# Minibinder variants against a Nif11 domain-containing protein

The target is a Nif11 domain-containing protein from an Acidobacteriota bacterium.

Target sequence: MLSPWQEDTMRNEMIGAVVRRAIEHPEFRQRLMDNPQEALAAHGFALEKADLAEIDKIRTRLQDGGDVEQQLVSIAENYGLNP

Starting binder sequence: SSERAREIYEEIKEALREALRKGASFEEILRLAKELFEKVGKEDLKELFRVKYVERNGKPNEEAAESIIRNPDEAREQLRIYALEAVKEVYEDQ

Predicted structure:
């Protein structure tokens, strides 16, 4: 069984993948905003309930406005996603 | 085929189990999983996606399967997702 630390590592990589895809694909980004659970399932992400809560925080930040692409880049940096 | 795609997935998990039995660390197992999935071809990825999509959603989605392999960066990302999933499954089988 994975330790809590190992589970956090796996979760962060999975969420990072979601953010990275949202950066690259405006269509996926829009689906994620409209119906996150449906968008994640349709794109093959295996996320748990706790992960959905983290996705909701990201969605909220994006809804609060500003430059969406800049916001996503800033969020990706928080998950260790740099070019 | 779907059967071949599932066989590839299970073969990779068995390689991870063997490495774990030999004392590989979590980081080593994770790196190995990513390396092994990186070798999975585009058509095998599409078949694997089809299988897992049905398991998760209860119905097929060919458009999603075609979409995931259209862009090489997305295909690579999906393989990384499967690497993470395979590692989780191996540790849960302990």
């Amino acid at each position: 069984m994975l330790s809590p630390w190992q589970e956090d590592t796996m979760r962060n990589e999975m969420i990072g993948a979601v953010v990275r895809r949202a950066i690259e694909h405006p269509e996926f980004r829009q689906r994620l905003m409209d119906n996150p659970q449906e968008a994640l399932a349709a794109h093959g992400f295996a996320l748990e309930k706790a992960d959905l809560a983290e996705i909701d925080k990201i969605r909220t930040r994006l809804q609060d406005g500003g430059d969406v692409e800049q916001q996503l880049v800033s969020i990706a940096e928080n998950y260790g996603l740099n070019p | 085929s779907s059967e071949r795609a599932r066989e590839i997935y299970e073969e990779i998990k068995e390689a991870l189990r063997e490495a774990l039995r030999k004392g590989a660390s979590f980081e080593e197992i994770l790196r190995l999983a990513k390396e092994l999935f990186e070798k999975v071809g585009k058509e095998d990825l599409k078949e694997l996606f089809r299988v897992k999509y049905v398991e998760r959603n209860g119905k097929p989605n060919e458009e999603a399967a075609e979409s995931i392999i259209r862009n090489p960066d997305e295909a690579r990302e999906q393989l990384r997702i499967y690497a993470l999933e395979a590692v989780k499954e191996v540790y849960e089988d302990q």

All structures and binding changes here are a model's predictions, not experimental observations.

## Binder helices 5 and 3

The first mutant carries K88R, in binder helix 5, and its predicted affinity is higher than that of the starting design. The lysine forms a salt bridge with target E48. Arginine keeps that bridge, adds another to target D51, and lies against target M10 and E48. Its broad guanidinium group can engage two carboxylates at once, which probably suits this acidic patch. Elsewhere, binder L30 comes to rest on target M10, and binder Q78 on target G44. This mutant becomes the incumbent, the design on which the next replacements are made.

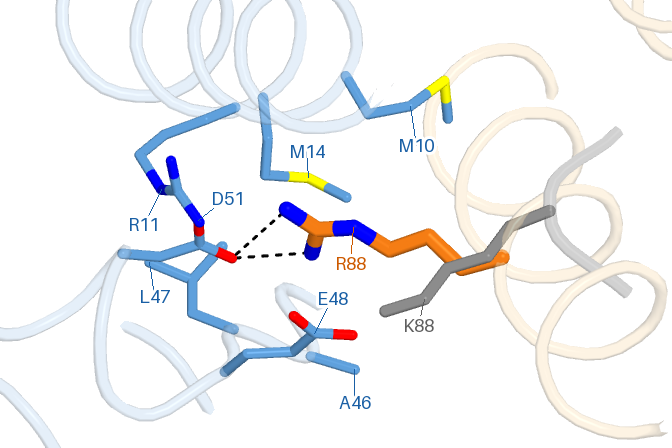
K88R near target M10, E48 and D51, with the old side chain in gray, the new one in orange and target residues in blue. Only one of the repeated predictions is pictured each time, with dashes for its possible hydrogen bonds; only those that persist from model to model count as bonds in the text.

With V87Q, one residue earlier, computed binding goes down sharply. The valine sits against target M10, whereas the glutamine mutant cannot be placed on the target with confidence, so there are no new contacts to read. A polar amide is presumably a poor partner for the methionine, since it would shed water without gaining hydrogen bonds in return.

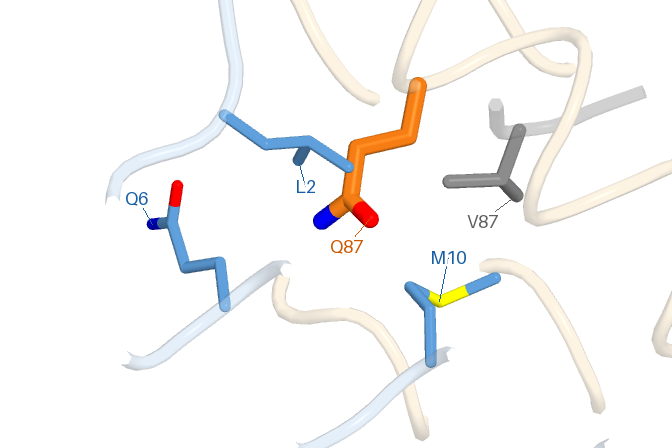
V87Q laid onto the incumbent's pose, with target L2, Q6 and M10.

Q78H, also in helix 5, scores below the incumbent. Glutamine rests on target G44 and hydrogen bonds to its backbone. Histidine still touches G44, but its hydrogen bond goes to the backbone of target H43. The two bonds are apparently not equivalent, and the flexible amide may fit this turn of the target better than a rigid ring does.

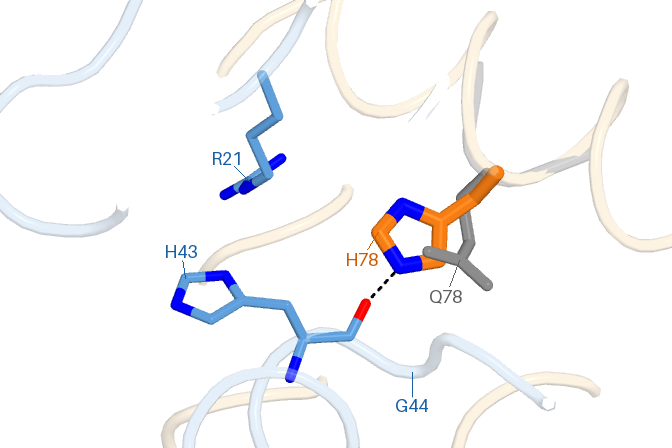
Q78H with target R21, H43 and G44.

In helix 3, N57M leaves predicted affinity about where it was. The asparagine only grazes target A41, while methionine lies across both E38 and A41 of the target. Binder F49 also picks up target A42, but binder L30 loses target M10. These changes may cancel, or the added contact may simply be worth little. The incumbent keeps N57.

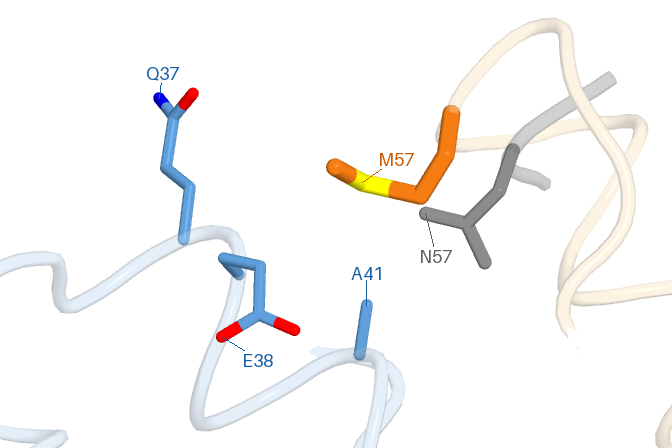
N57M beside target Q37, E38 and A41.

## Around target M10 and E48

Making R88N and Y91D together, toward the end of helix 5, brings a large predicted loss. In the incumbent, binder R88 bridges to target E48 and D51, while binder Y91 covers target M1 and L2 and shares a main-chain hydrogen bond with M1. The mutant has no reliable modelled arrangement. It removes a positive charge and adds a negative one near an acidic patch, and it also gives up an aromatic ring. Either replacement could be costly, and this mutant cannot tell them apart.

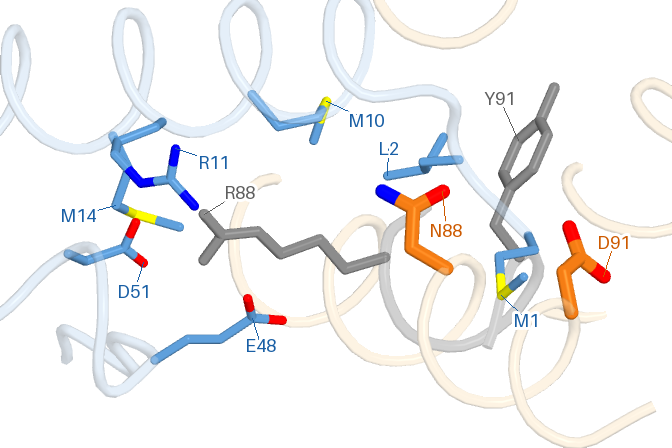
R88N and Y91D laid onto the incumbent's pose, with target M1, L2, M10, E48 and D51.

The single replacement R88H is computed to be unfavorable. Histidine is shorter than arginine and mostly uncharged at neutral pH. It makes neither salt bridge and merely brushes target L2, E7, M10 and E48. Farther along the helix, binder Q78 also loses its hold on target G44. The missing bridges are the simplest explanation, though they are not the only change.

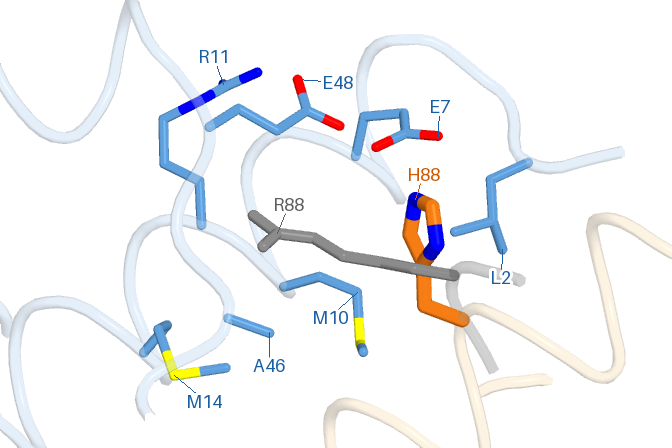
R88H among target L2, E7, M10 and E48.

V87L scores level with the incumbent and is not carried forward. Leucine contacts target M10 just as valine does, although binder L30 loses touch with that methionine. Elsewhere, binder Q78 and E85 gain hydrogen bonds, while binder E74 comes near the similarly charged target E24. Set beside V87Q, the result suggests that a nonpolar side chain matters more at position 87 than its exact size.

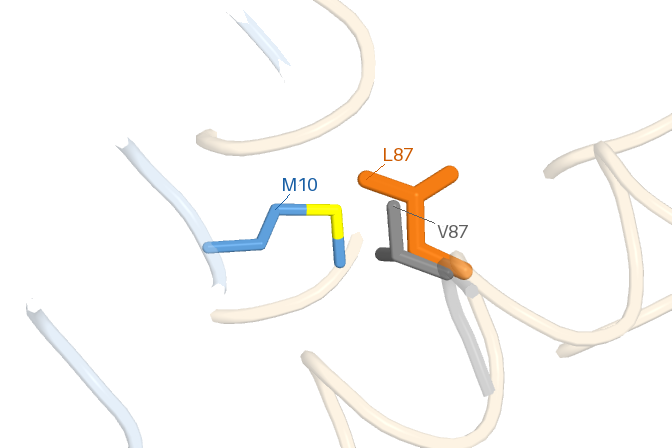
V87L next to target M10.

Back at position 88, R88Y makes predicted affinity much lower. The model finds no dependable placement for this mutant, so the tyrosine's contacts are unknown. It cannot replace the arginine's salt bridges to target E48 and D51, and its bulky ring may be hard to accommodate. Arginine now ranks above lysine, histidine and tyrosine, which is consistent with a site that favors a far-reaching positive charge able to meet both acids.

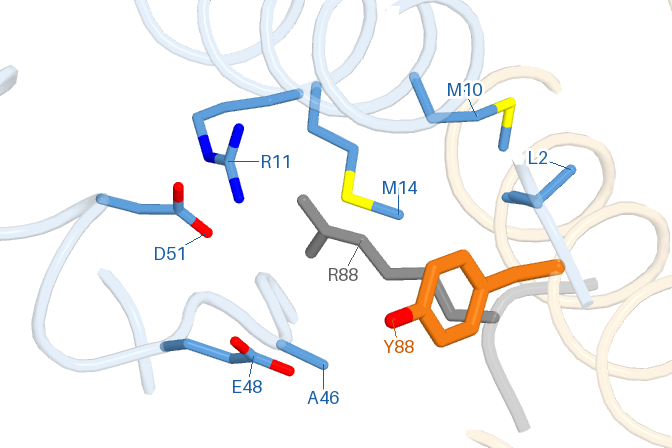
R88Y with target M10, M14, E48 and D51.

Computed binding goes down steeply with L30N, in helix 2. The leucine leans on target M10, the same residue that binder V87 contacts from helix 5. With asparagine, the modelled complex is too uncertain to interpret. The parallel with V87Q suggests that polar amides are unwelcome around this methionine. Losing the contact alone seems insufficient, since N57M and V87L both lose it with no net change, so the leucine may also support the binder's own fold.

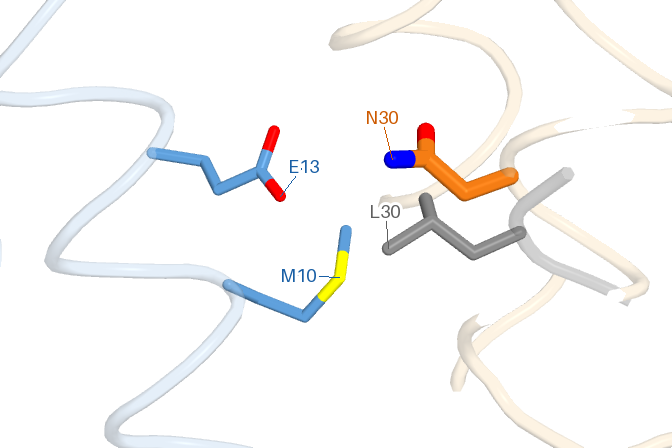
L30N laid onto the incumbent's pose, with target M10 and E13.

## Around target F45 and out to H25

I81V, in the middle of helix 5, gives a predicted gain and becomes the incumbent. Isoleucine contacts target M14, A17 and F45. Valine, one carbon smaller, keeps M14 and F45 and gives up A17. Meanwhile, hydrogen bonds appear from binder Q78 to target R21 and from binder E85 to the backbone of target A46. The smaller side chain may let the helix settle more comfortably. However, the same bonds appear with V87L without a gain, so they are unlikely to be the whole explanation.

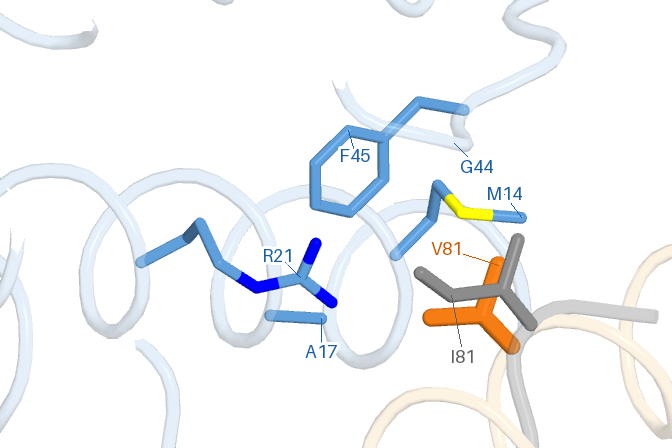
I81V with target M14, A17, R21 and F45.

Predicted affinity is higher again with Y53Q, in helix 3, and this replacement is kept. Tyrosine simply rests against target A42. Glutamine preserves that contact and adds a hydrogen bond to the A42 backbone, while binder F26 loses its contact with target T9. A42 lies near the end of a target helix, where backbone carbonyls often lack partners, so an amide donor is plausibly more useful here than a large ring.

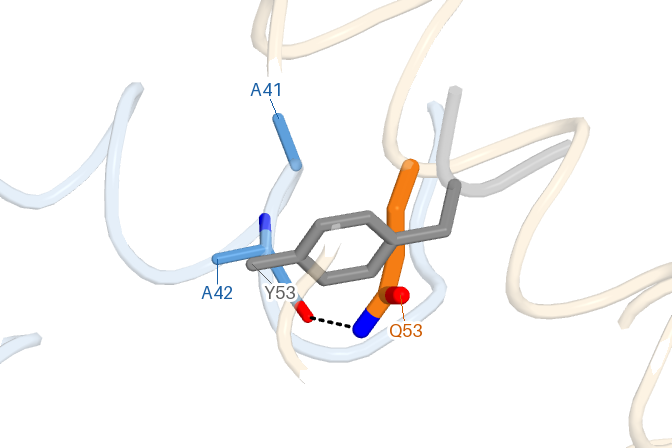
Y53Q beside target A41 and A42.

S67E, in helix 4, makes no appreciable difference to computed binding. Serine hardly reaches target H25, whereas glutamate lies against it and forms a hydrogen bond. Binder E77 also loses some contact with target R20. The new bond may only just repay the cost of ordering a flexible side chain and displacing its water. The incumbent retains serine.

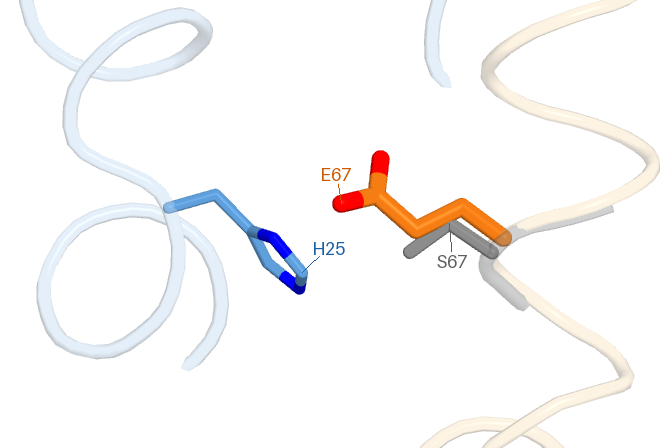
S67E next to target H25.

The helix 5 mutant E85L scores below the incumbent. Glutamate touches target A46 and hydrogen bonds to its backbone. Leucine spreads over target M14, A46 and E48, but its side chain cannot make that bond. The broader contact apparently fails to compensate, which suggests that this target loop is better served by a polar partner for its main chain.

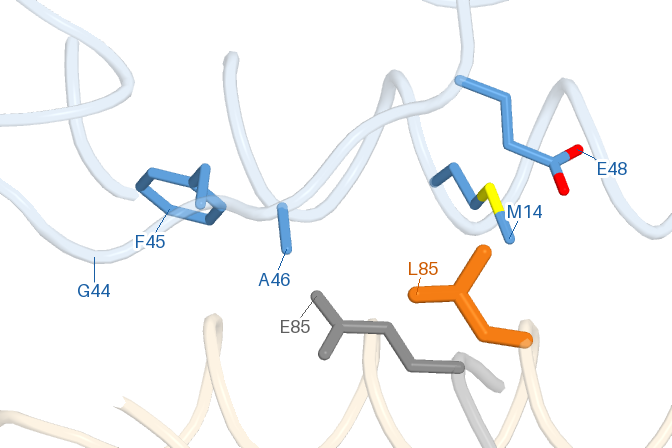
E85L with target M14, A46 and E48.

## Binder helix 4 and target R21

I68N, in helix 4, is computed to be strongly unfavorable. Isoleucine lies against target R21. Asparagine leaves R21 and instead hydrogen bonds to target H43 and the backbone of target A42. Those contacts look reasonable and do not explain so large a drop. One possibility is that the isoleucine provides nonpolar packing, both against the arginine and within the binder, that hydrogen bonds cannot replace.

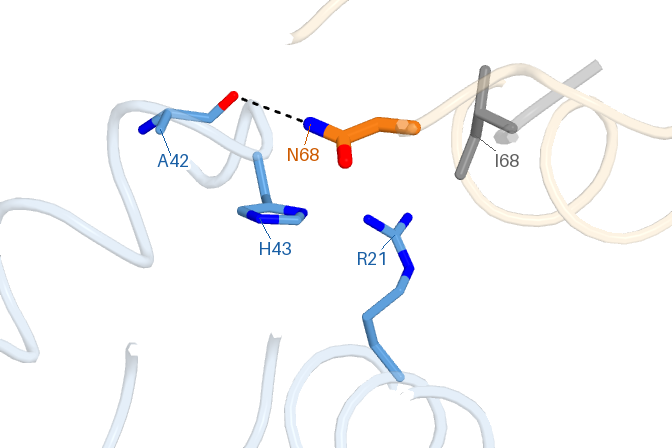
I68N with target R21, A42 and H43.

When A64I in helix 4 is combined with E77L in helix 5, computed binding goes up, and both replacements enter the incumbent. At position 64, alanine scarcely meets target A42 and H43, while isoleucine sits against both. At position 77, glutamate contacts target A17 and forms a salt bridge with target R20. Leucine keeps A17, gives up the bridge and lies against target R21. Binder E74 also gains a salt bridge and a backbone hydrogen bond with R21. Better nonpolar coverage and the new E74 contacts may outweigh the lost bridge, but neither replacement is tested alone, so the credit belongs to the pair.

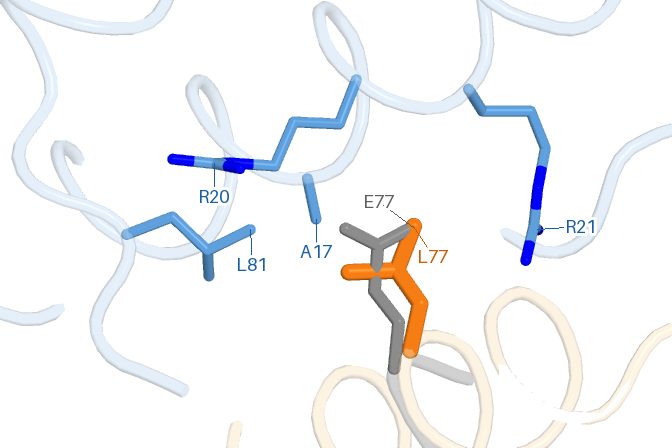
E77L with target A17, R20, R21 and L81.

Repeated on this new incumbent, S67E again leaves predicted affinity essentially unchanged. As before, glutamate turns a glancing contact with target H25 into a closer one with a hydrogen bond. This time binder R80 also gains a salt bridge with target E13. The same outcome in two backgrounds suggests that reaching H25 from this position adds little, and serine stays.

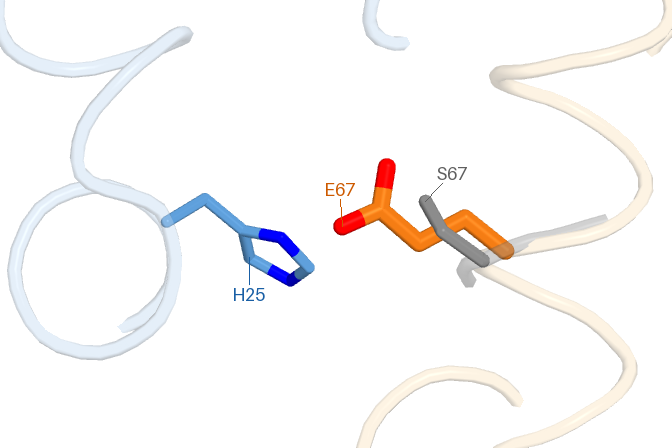
S67E and target H25.

## The whole interface

The best design overall is the incumbent carrying Y53Q, A64I, E77L, I81V and K88R. Its predicted affinity is much higher than that of the starting design, and its interface is modelled with confidence.

Final binder sequence: SSERAREIYEEIKEALREALRKGASFEEILRLAKELFEKVGKEDLKELFRVKQVERNGKPNEEIAESIIRNPDEARLQLRVYALEAVREVYEDQ

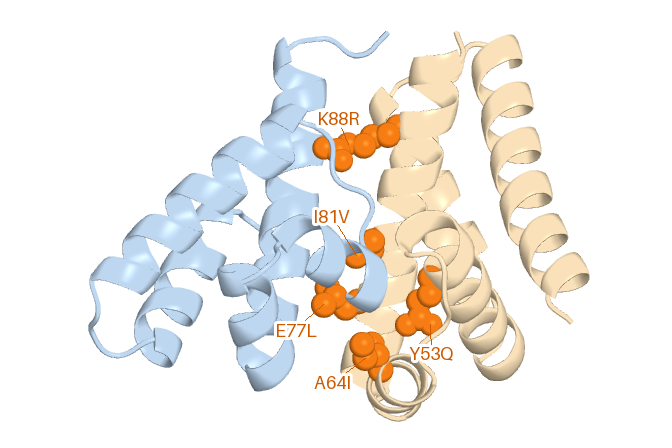
The final complex, with the target in pale blue, the binder in pale orange and the side chains that differ from the start as orange spheres.

The predictions favor a binder that covers target M10, M14, A17 and F45 with nonpolar side chains. Binder helix 5 supplies L77, V81, L84 and V87, helix 2 adds F26 and L30, and binder Y91 extends the cover to target M1 and L2. Valine is preferred to isoleucine at binder position 81, while valine and leucine serve about equally at 87. On helix 4, the model favors isoleucine at 68 against target R21, and isoleucine at 64 against target A42 and H43, the latter judged only together with leucine at 77.

Around this nonpolar surface, the predictions favor specific polar partners. Arginine at binder position 88 meets both E48 and D51 of the target. Binder Q53, Q78 and E85 hydrogen bond to the target backbone at A42, G44 and A46, respectively.

The replacements to avoid, by these predictions, are polar amides at binder positions 30, 68 and 87, histidine or tyrosine at 88, R88N combined with Y91D, histidine at 78 and leucine at 85. Extra contact from methionine at 57 or glutamate at 67 is tolerated, but is not expected to strengthen binding.